Designing a Helical Minibinder Against an Acidic Site on a DUF2283 Domain Protein

Glu52 is the target residue to notice first. It sits on a strand, close to the greasy side chains of Ile39 and Leu54, and it carries a negative charge that a partner must satisfy. More acids surround it: Asp12, Glu14, Glu33, Asp37 and Asp41. The target is a DUF2283 domain-containing protein from Methanobrevibacter.

Target sequence: MSSGKPLIKNYDYECDALMLKYDGNYDYDYSLELSNDVIVDFDINGIPCAFEFLNASKLFGFDKSSLMNIKKINVSINVTSKLIELSTLIVVLVHNKSVSNRLRNSLANNVNLPELNLAFV

The binder is an 88-residue helical minibinder that meets this surface with its first and third helices.

Starting design: NEEEEEKLFRRFWFKLYEIGKEYKDLISDDADEDDIEAFKDEIEDVLDEATEILGEDAADALLDRLYKVYKHSPKTSSKFLEVLEALR

A model of the two together, with the target as the first chain:
Amino acid sequence: MSSGKPLIKNYDYECDALMLKYDGNYDYDYSLELSNDVIVDFDINGIPCAFEFLNASKLFGFDKSSLMNIKKINVSINVTSKLIELSTLIVVLVHNKSVSNRLRNSLANNVNLPELNLAFV
Amino acid sequence: NEEEEEKLFRRFWFKLYEIGKEYKDLISDDADEDDIEAFKDEIEDVLDEATEILGEDAADALLDRLYKVYKHSPKTSSKFLEVLEALR
């Protein structure tokens, strides 16, 4: 079973920014701010290709040091005619124990994005 | 090198995004002229530094991204976008 499109993960400790992008080629076209500190990039075909989380420790409720030790990330994005929904699961290691949180963000679809349902891992 | 330039670009982007967050509610269609000027000055200061360190193409890309992020946001006033567009 396919689990999703591959991600490159980068956490910048000094900026507290988590950046996830498709681990392949894409032609960036534009960005949407889904909510404060949560930005999705789209390619020229309207396909999501990157996800930025600014102030990531605050968003996910983890210490910055924990975000240096990400075990797993799953991103799910669902676009309908009325709504853009993002769900981001992060699993980190804290003293060799897995701790997780899921962040959900949504925005009304006022930009005529194509309908889609994609997962990234 | 290219990795260091990518880090610097990202940090300039973060500075610009934080300024945008600071001002987006303040820069309404009836915003105070002094607040508009302060917003422009803060953005210009970051873009000037980015130009000096990374070059004008990088600064143009940063501003373009900032504009695109806010242009598609439903909370952003016409005045806020007008100010960003004037800097482009």

In the starting model, binder Trp13 and Arg65 both reach target Glu52. Binder Arg11, Lys21 and Lys24 pair with other target acids, while binder Phe14 and Tyr17 pack against target Leu54. All structures and outcomes here are computed, not measured: each change is judged by modelling the complex and asking how favorable its interface looks. Each step is compared with the working design, the best found so far.

Step 1. The substitutions are p.Tyr17Arg + p.Lys68Pro. Tyr17, on the binder's first helix, hydrogen-bonds to target Glu33 and to the backbone of target Asp37, and packs on target Ile39 and Leu54. Lys68, on the third helix, hydrogen-bonds to the backbone of target Asp29 and packs on target Tyr30. Together the changes are predicted to weaken binding severely, and the working design stays as it was. The model no longer places the binder with confidence, so no new contacts can be read. Proline tends to disrupt helices, which may contribute, but the two effects cannot be separated.

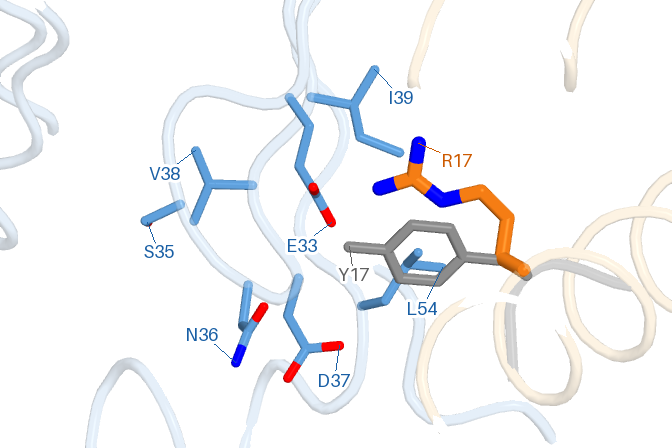
Close-up of p.Tyr17Arg laid onto the earlier design's pose, with the old side chain in gray, the new one in orange and target residues, including Glu33, Asp37, Ile39 and Leu54, in blue. Each close-up shows one of several predicted models, with close polar atoms joined by dashes; the description keeps to bonds found in a majority of the models.

Step 2. The substitution is p.Arg65Lys, on the third helix. Arg65 forms salt bridges with target Asp41 and Glu52. Predicted affinity drops sharply, and arginine is kept. Again there is no trustworthy placement from which to read lysine's contacts. Lysine is also positively charged, so charge alone does not explain the result.

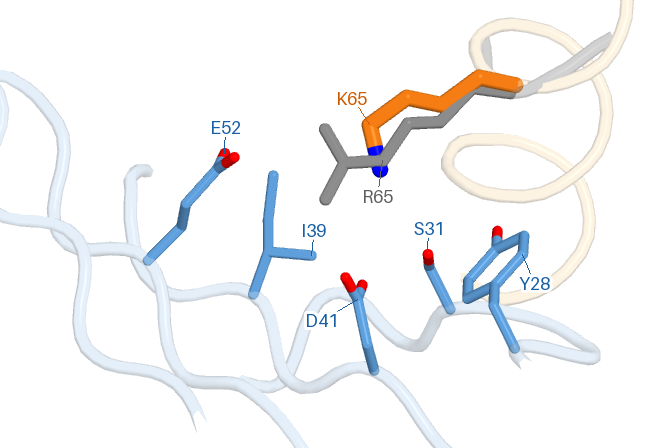
Close-up of p.Arg65Lys laid onto the earlier design's pose, with target Tyr28, Ser31, Ile39, Asp41 and Glu52.

Step 3. The substitutions are p.Lys21Asn + p.Arg65Ile. Lys21, on the first helix, makes a salt bridge with target Asp37; Arg65 makes its pair with target Asp41 and Glu52. This combination is computed to be highly unfavorable and is not carried forward. The predicted complex is too uncertain to show what Asn21 or Ile65 touches. Removing two positive charges from an acidic site is a plausible cause, though step 2 shows that charge is not the whole story at position 65.

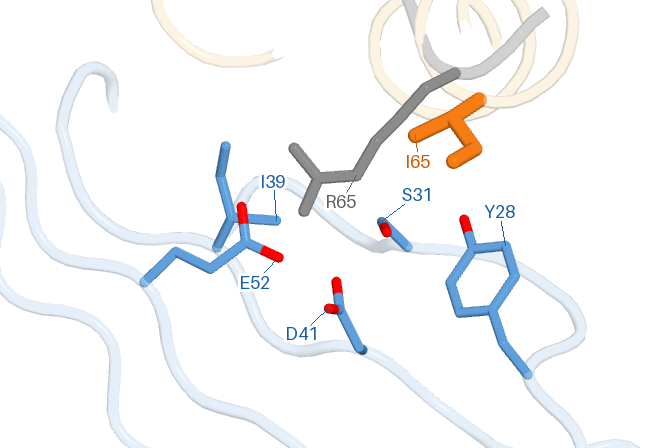
Close-up of p.Arg65Ile, with target Tyr28, Ser31, Ile39, Asp41 and Glu52.

Step 4. The substitution is p.Tyr70Ser, on the third helix. Tyr70 makes only marginal contact with target Glu33. Computed binding is essentially unchanged, and the working design keeps its tyrosine. Ser70 has no lasting contact with the target, and binder Lys24 loses a hydrogen bond to target Asn36. A side chain that contributes little contact probably has little to lose.

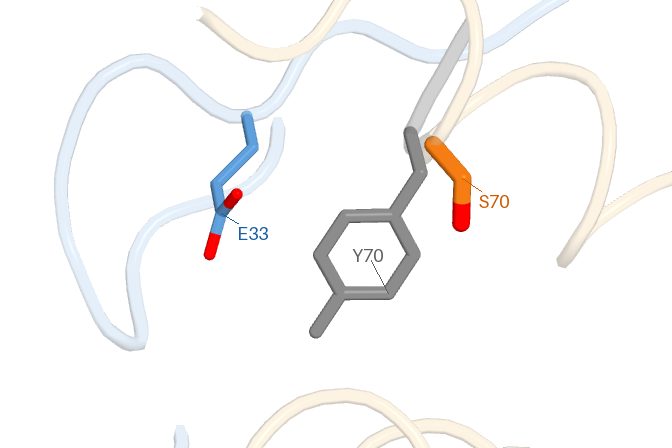
Close-up of p.Tyr70Ser, with target Glu33.

Step 5. The substitution is p.Trp13Gln, on the first helix. Trp13 hydrogen-bonds to target Glu52. The change is predicted to strengthen binding, so Gln13 enters the working design. Glutamine keeps the hydrogen bond to Glu52. Nearby, binder Phe14 now packs on target Asp12 and binder Lys21 on target Asn36, while binder Tyr17 gives up its contacts with target Glu33 and its hydrogen bond to the Asp37 backbone. A likely reason for the gain is that glutamine meets the acid with a smaller, polar side chain.

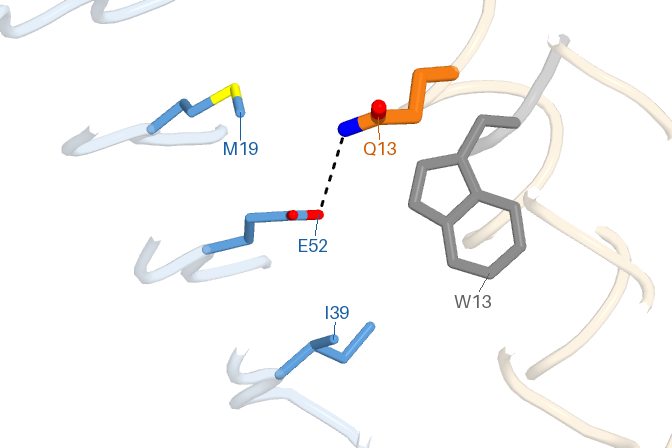
Close-up of p.Trp13Gln, with target Met19, Ile39 and Glu52.

Step 6. The substitutions are p.Arg11Gln + p.Arg65Met. Arg11, on the first helix, forms salt bridges with target Asp12 and Glu14; Arg65 now packs on target Tyr28 and pairs with target Asp41. Predicted affinity decreases greatly, and both arginines remain. Gln11 hydrogen-bonds to and packs on target Asp12, while Met65 keeps only the packing on Tyr28. Methionine cannot form a salt bridge with Asp41, which probably hurts, but neither change is tested alone here.

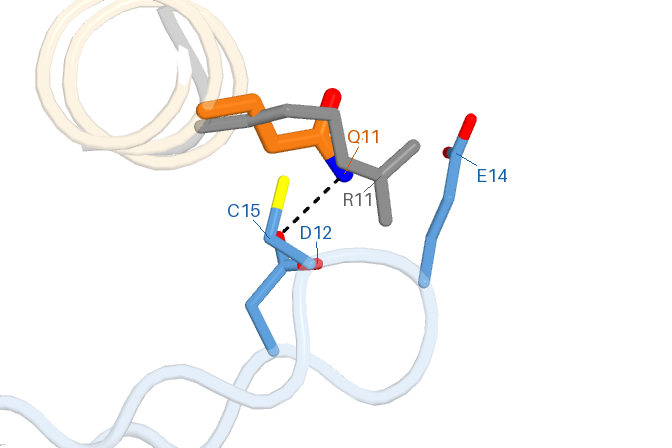
Close-up of p.Arg11Gln, with target Asp12, Glu14 and Cys15.

Step 7. The substitution is p.Arg11His. The arginine it replaces bridges target Asp12 and Glu14. Computed binding goes up, and His11 joins Gln13 in the working design. Histidine hydrogen-bonds to Asp12 and packs on Glu14. Elsewhere, binder Arg10 gains a salt bridge with target Asp41, Phe14 packs on target Glu52, and His72 packs on target Leu32. Gln11 also bonded to Asp12 in step 6, so that bond alone cannot explain the improvement; the added contacts around it may help.

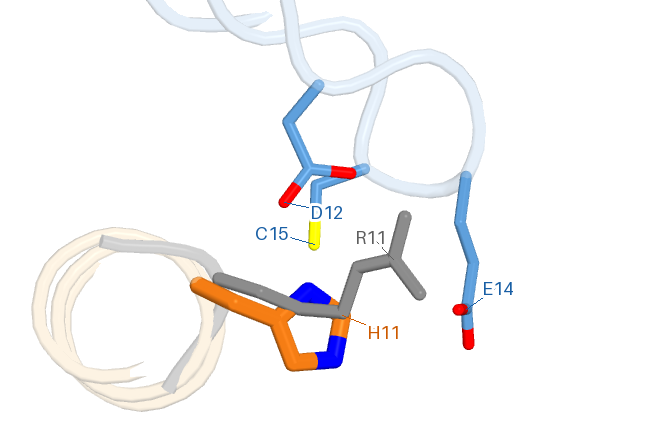
Close-up of p.Arg11His, with target Asp12, Glu14 and Cys15.

Step 8. The substitution is p.Lys21Tyr. Lys21 packs on target Asn36 and forms a salt bridge with target Asp37. The change is predicted to weaken binding, and lysine stays. Tyr21 still packs on Asn36, but the salt bridge is gone. Binder Phe14 gains packing on target Leu54, while His72 loses its contact with target Leu32. The likely cost is a charge pair given up with no new polar contact at position 21 to replace it.

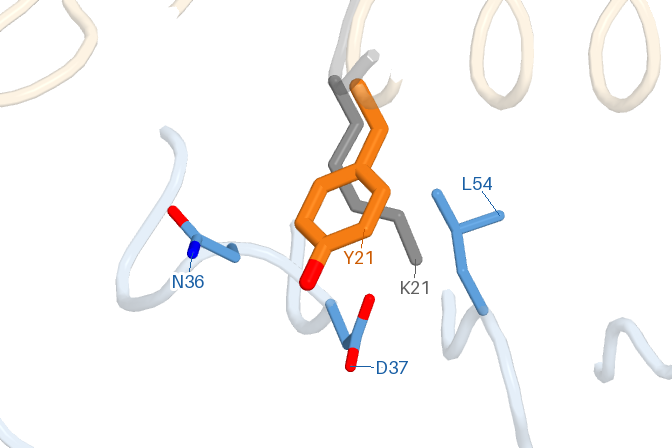
Close-up of p.Lys21Tyr, with target Asn36, Asp37 and Leu54.

Step 9. The substitutions are p.Phe14Ile + p.Tyr17Phe, both on the first helix. Phe14 packs on target Asp12, Cys15, Ala17, Met19 and Glu52; Tyr17 packs on target Ile39 and Leu54. The pair is computed to be strongly unfavorable, so neither is adopted. Ile14 loses Glu52, whereas Phe17 keeps its contacts and adds Glu52. Binder His11 and His72 also lose packing, on target Glu14 and Leu32. Isoleucine's smaller, non-aromatic side chain may fill the site less well, but this step does not isolate it.

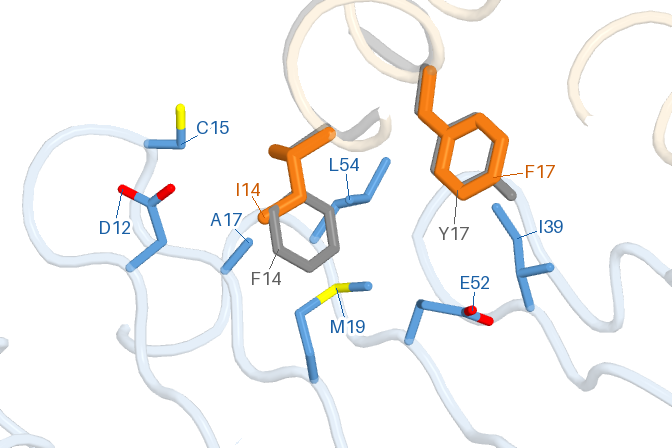
Close-up of p.Phe14Ile + p.Tyr17Phe, with target residues including Asp12, Cys15, Met19, Ile39, Glu52 and Leu54.

Step 10. The substitutions are p.Phe14Ile + p.Lys15Trp. Phe14 has the broad contacts described in step 9, while Lys15 only grazes target Cys15. Predicted affinity again falls steeply, and the working design is unchanged. Ile14 retains target Cys15, Ala17 and Met19 but loses Asp12 and Glu52. Trp15 finds no stable partner, and binder His11 loses its packing on target Glu14. Losing Phe14 is common to steps 9 and 10, which makes it a suspect, though it is never tested alone.

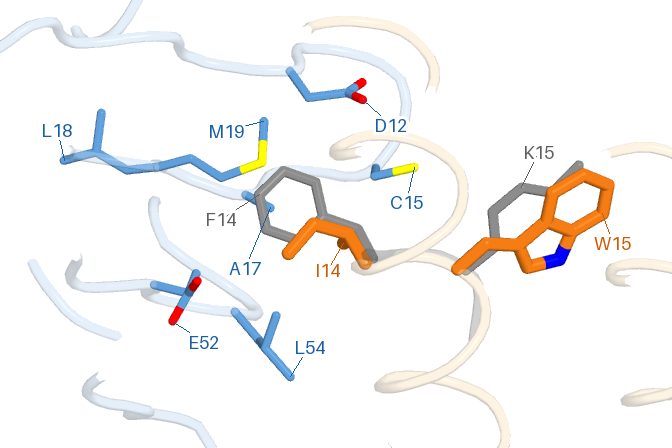
Close-up of p.Phe14Ile + p.Lys15Trp, with target residues including Asp12, Cys15, Ala17, Met19 and Glu52.

Step 11. The substitutions are p.Glu18Tyr + p.Arg65Lys. Glu18, on the first helix, makes slight contact with target Leu54 and Asn55; Arg65 packs on target Tyr28 and pairs with target Asp41. Together they are predicted to strengthen binding, and both enter the working design. Tyr18 packs on target Cys15 and Leu54 and hydrogen-bonds to the backbone of target Cys15, Asp16 and Asn55. Lys65 keeps Tyr28 and forms salt bridges with both Asp41 and Glu52. Binder Tyr17 gains a hydrogen bond to Glu52, while Arg10 loses its salt bridges there and at Asp41. Replacing an acid with a tyrosine that can pack and hydrogen-bond plausibly suits this acidic target, but the shares of the two changes are unknown.

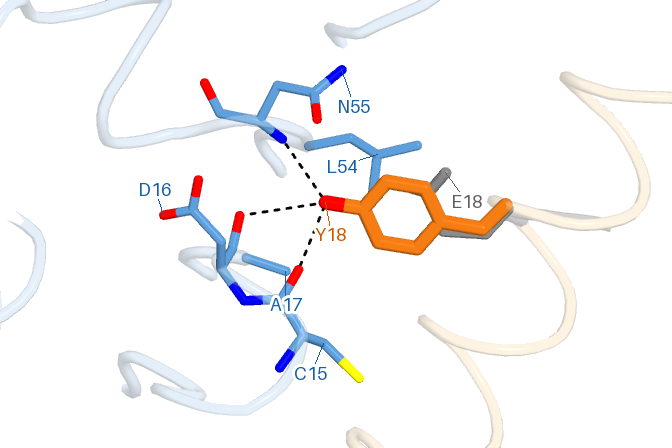
Close-up of p.Glu18Tyr, with target Cys15, Asp16, Ala17, Leu54 and Asn55.

Step 12. The substitution is p.Val69Ile, on the third helix. Val69 packs on target Ser31 and Ile39. Predicted affinity barely moves, and valine is retained. Ile69 packs on the same two residues, as might be expected when one branched greasy side chain replaces another.

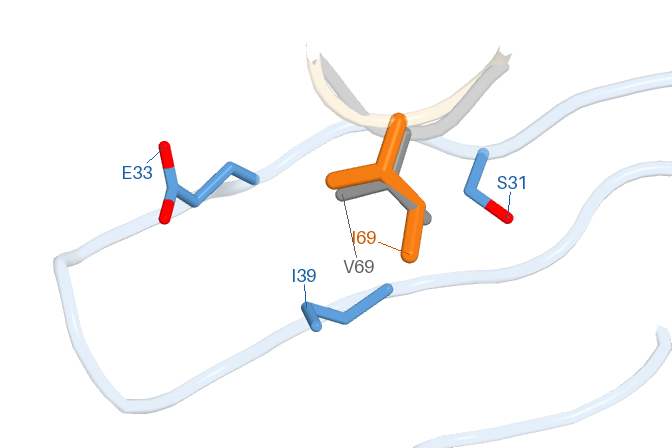
Close-up of p.Val69Ile, with target Ser31, Glu33 and Ile39.

Step 13. The substitution is p.Gln13Trp, restoring the starting residue in the present background. Gln13 hydrogen-bonds to target Glu52. Computed binding goes down, and glutamine stays. Trp13 keeps that bond and even adds packing on target Ile39. However, binder Tyr17 trades its contacts with Glu52 for a hydrogen bond to target Glu33, and Lys65 leaves target Tyr28 for Ser31. Tryptophan's bulk may disturb its neighbors, in keeping with step 5.

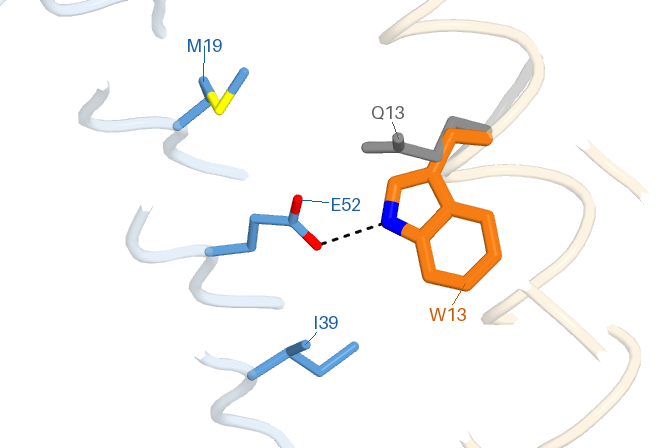
Close-up of p.Gln13Trp, with target Met19, Ile39 and Glu52.

Step 14. The substitution is p.Lys68Tyr. Lys68 packs on target Tyr28 and Tyr30 and hydrogen-bonds to the backbone of target Asp29. The change is computed to be unfavorable and is set aside. Tyr68 makes only a fleeting contact with target Ser31. Tyrosine lacks lysine's long, flexible, charged chain, which probably explains the lost contacts.

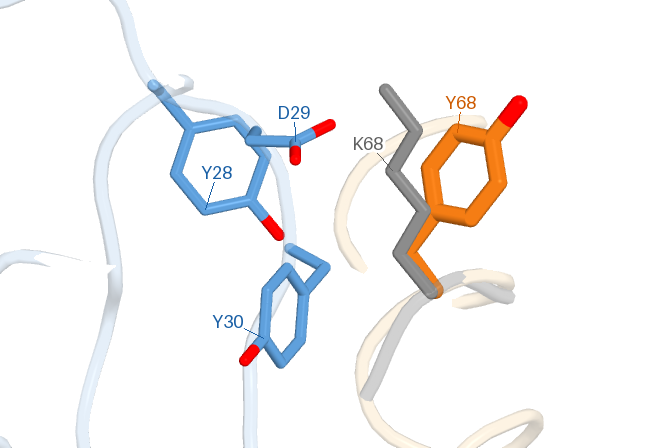
Close-up of p.Lys68Tyr, with target Tyr28, Asp29 and Tyr30.

Step 15. The substitution is p.Glu6Trp, near the start of the first helix. Glu6 forms a salt bridge with target Lys21, one of the few basic residues at the site. Binding is predicted to stay about level, and glutamate remains. Trp6 packs on target Asn10, Met19 and Lys21 instead. Packing seems to compensate for the lost charge pair.

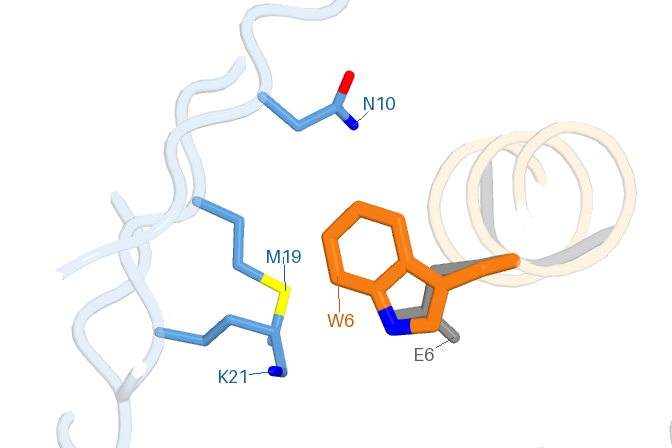
Close-up of p.Glu6Trp, with target Asn10, Met19 and Lys21.

Step 16. The substitutions are p.Arg10Phe + p.Lys21His. Arg10 packs on target Met19 but lies near the like charge of target Lys21; binder Lys21 packs on target Asn36 and pairs with target Asp37. The net predicted effect is negligible, and neither is carried forward. Phe10 packs on target Asn10, Met19 and Lys21. His21 loses the salt bridge but hydrogen-bonds to target Glu33 and to the backbone of Asn36. These new polar contacts may offset the loss, although one substitution could be masking the other.

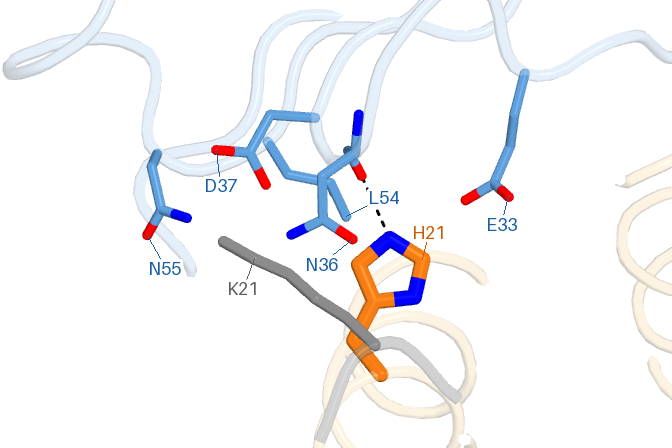
Close-up of p.Lys21His, with target Glu33, Asn36, Asp37, Leu54 and Asn55.

Step 17. The substitutions are p.Gln13Leu + p.Lys21Glu. Gln13 hydrogen-bonds to target Glu52, and Lys21 forms its salt bridge with target Asp37. Together they are predicted to weaken binding drastically, and the working design stands. No reliable placement emerges, so the new contacts are unknown. Glutamate would bring a negative charge toward Asp37, a likely source of repulsion, but leucine's inability to hydrogen-bond may matter too.

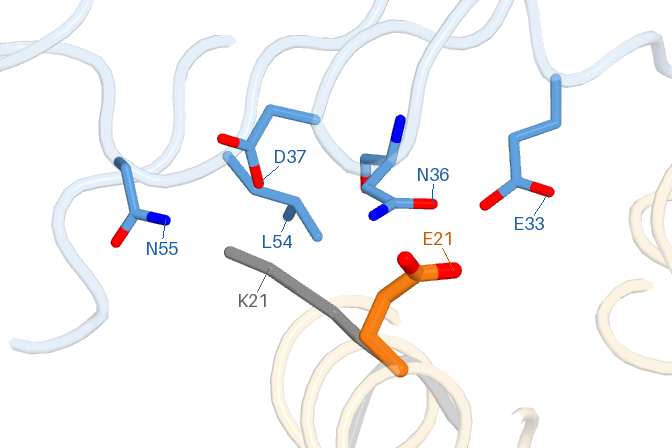
Close-up of p.Lys21Glu laid onto the earlier design's pose, with target Glu33, Asn36, Asp37, Leu54 and Asn55.

Step 18. The substitution is p.Tyr17Phe, now on its own. Tyr17 packs on target Ile39, Glu52 and Leu54 and hydrogen-bonds to Glu52. Computed binding is nearly the same, and tyrosine is kept. Phe17 preserves all the packing and loses only the hydrogen bond. The aromatic ring therefore seems to matter more here than the hydroxyl.

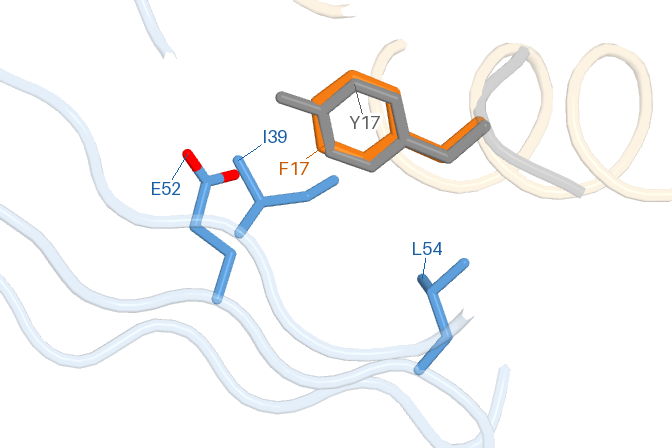
Close-up of p.Tyr17Phe, with target Ile39, Glu52 and Leu54.

The best design overall is the one from step 11, which carries p.Arg11His + p.Trp13Gln + p.Glu18Tyr + p.Arg65Lys. Its predicted binding is far stronger than that of the starting design.

Final design: NEEEEEKLFRHFQFKLYYIGKEYKDLISDDADEDDIEAFKDEIEDVLDEATEILGEDAADALLDKLYKVYKHSPKTSSKFLEVLEALR

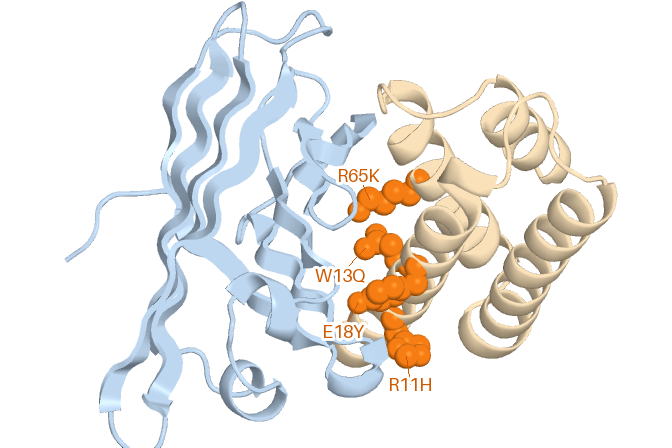
The whole final complex, with the target in pale blue, the binder in pale orange and the side chains that differ from the start as orange spheres.

What this target wants, according to the predictions, is a helix that combines aromatic packing with well-placed polar and basic groups. On the first helix, position 13 favors glutamine, which reaches target Glu52 without tryptophan's bulk. Position 11 favors histidine over arginine beside target Asp12 and Glu14. Position 17 needs an aromatic ring against Ile39 and Leu54, with or without the hydroxyl. Position 14 probably needs phenylalanine, since both combinations containing isoleucine fare badly. Tyrosine at 18 looks promising, but it was tested only alongside lysine at 65.

Position 21 favors lysine facing Asp37. Histidine may be tolerated, tyrosine is worse, and glutamate is a poor prospect. On the third helix, position 68 favors lysine, and position 69 accepts either valine or isoleucine. Position 65 appears to want a basic residue near Asp41 and Glu52, but context matters: lysine fails in the starting design and appears in the best one.

The predictions advise against adding acids where the target is already acidic, trading basic residues for side chains that make no new polar contacts, and placing proline within a helix. Near target Lys21, by contrast, a binder acid or a packing aromatic serves about equally well.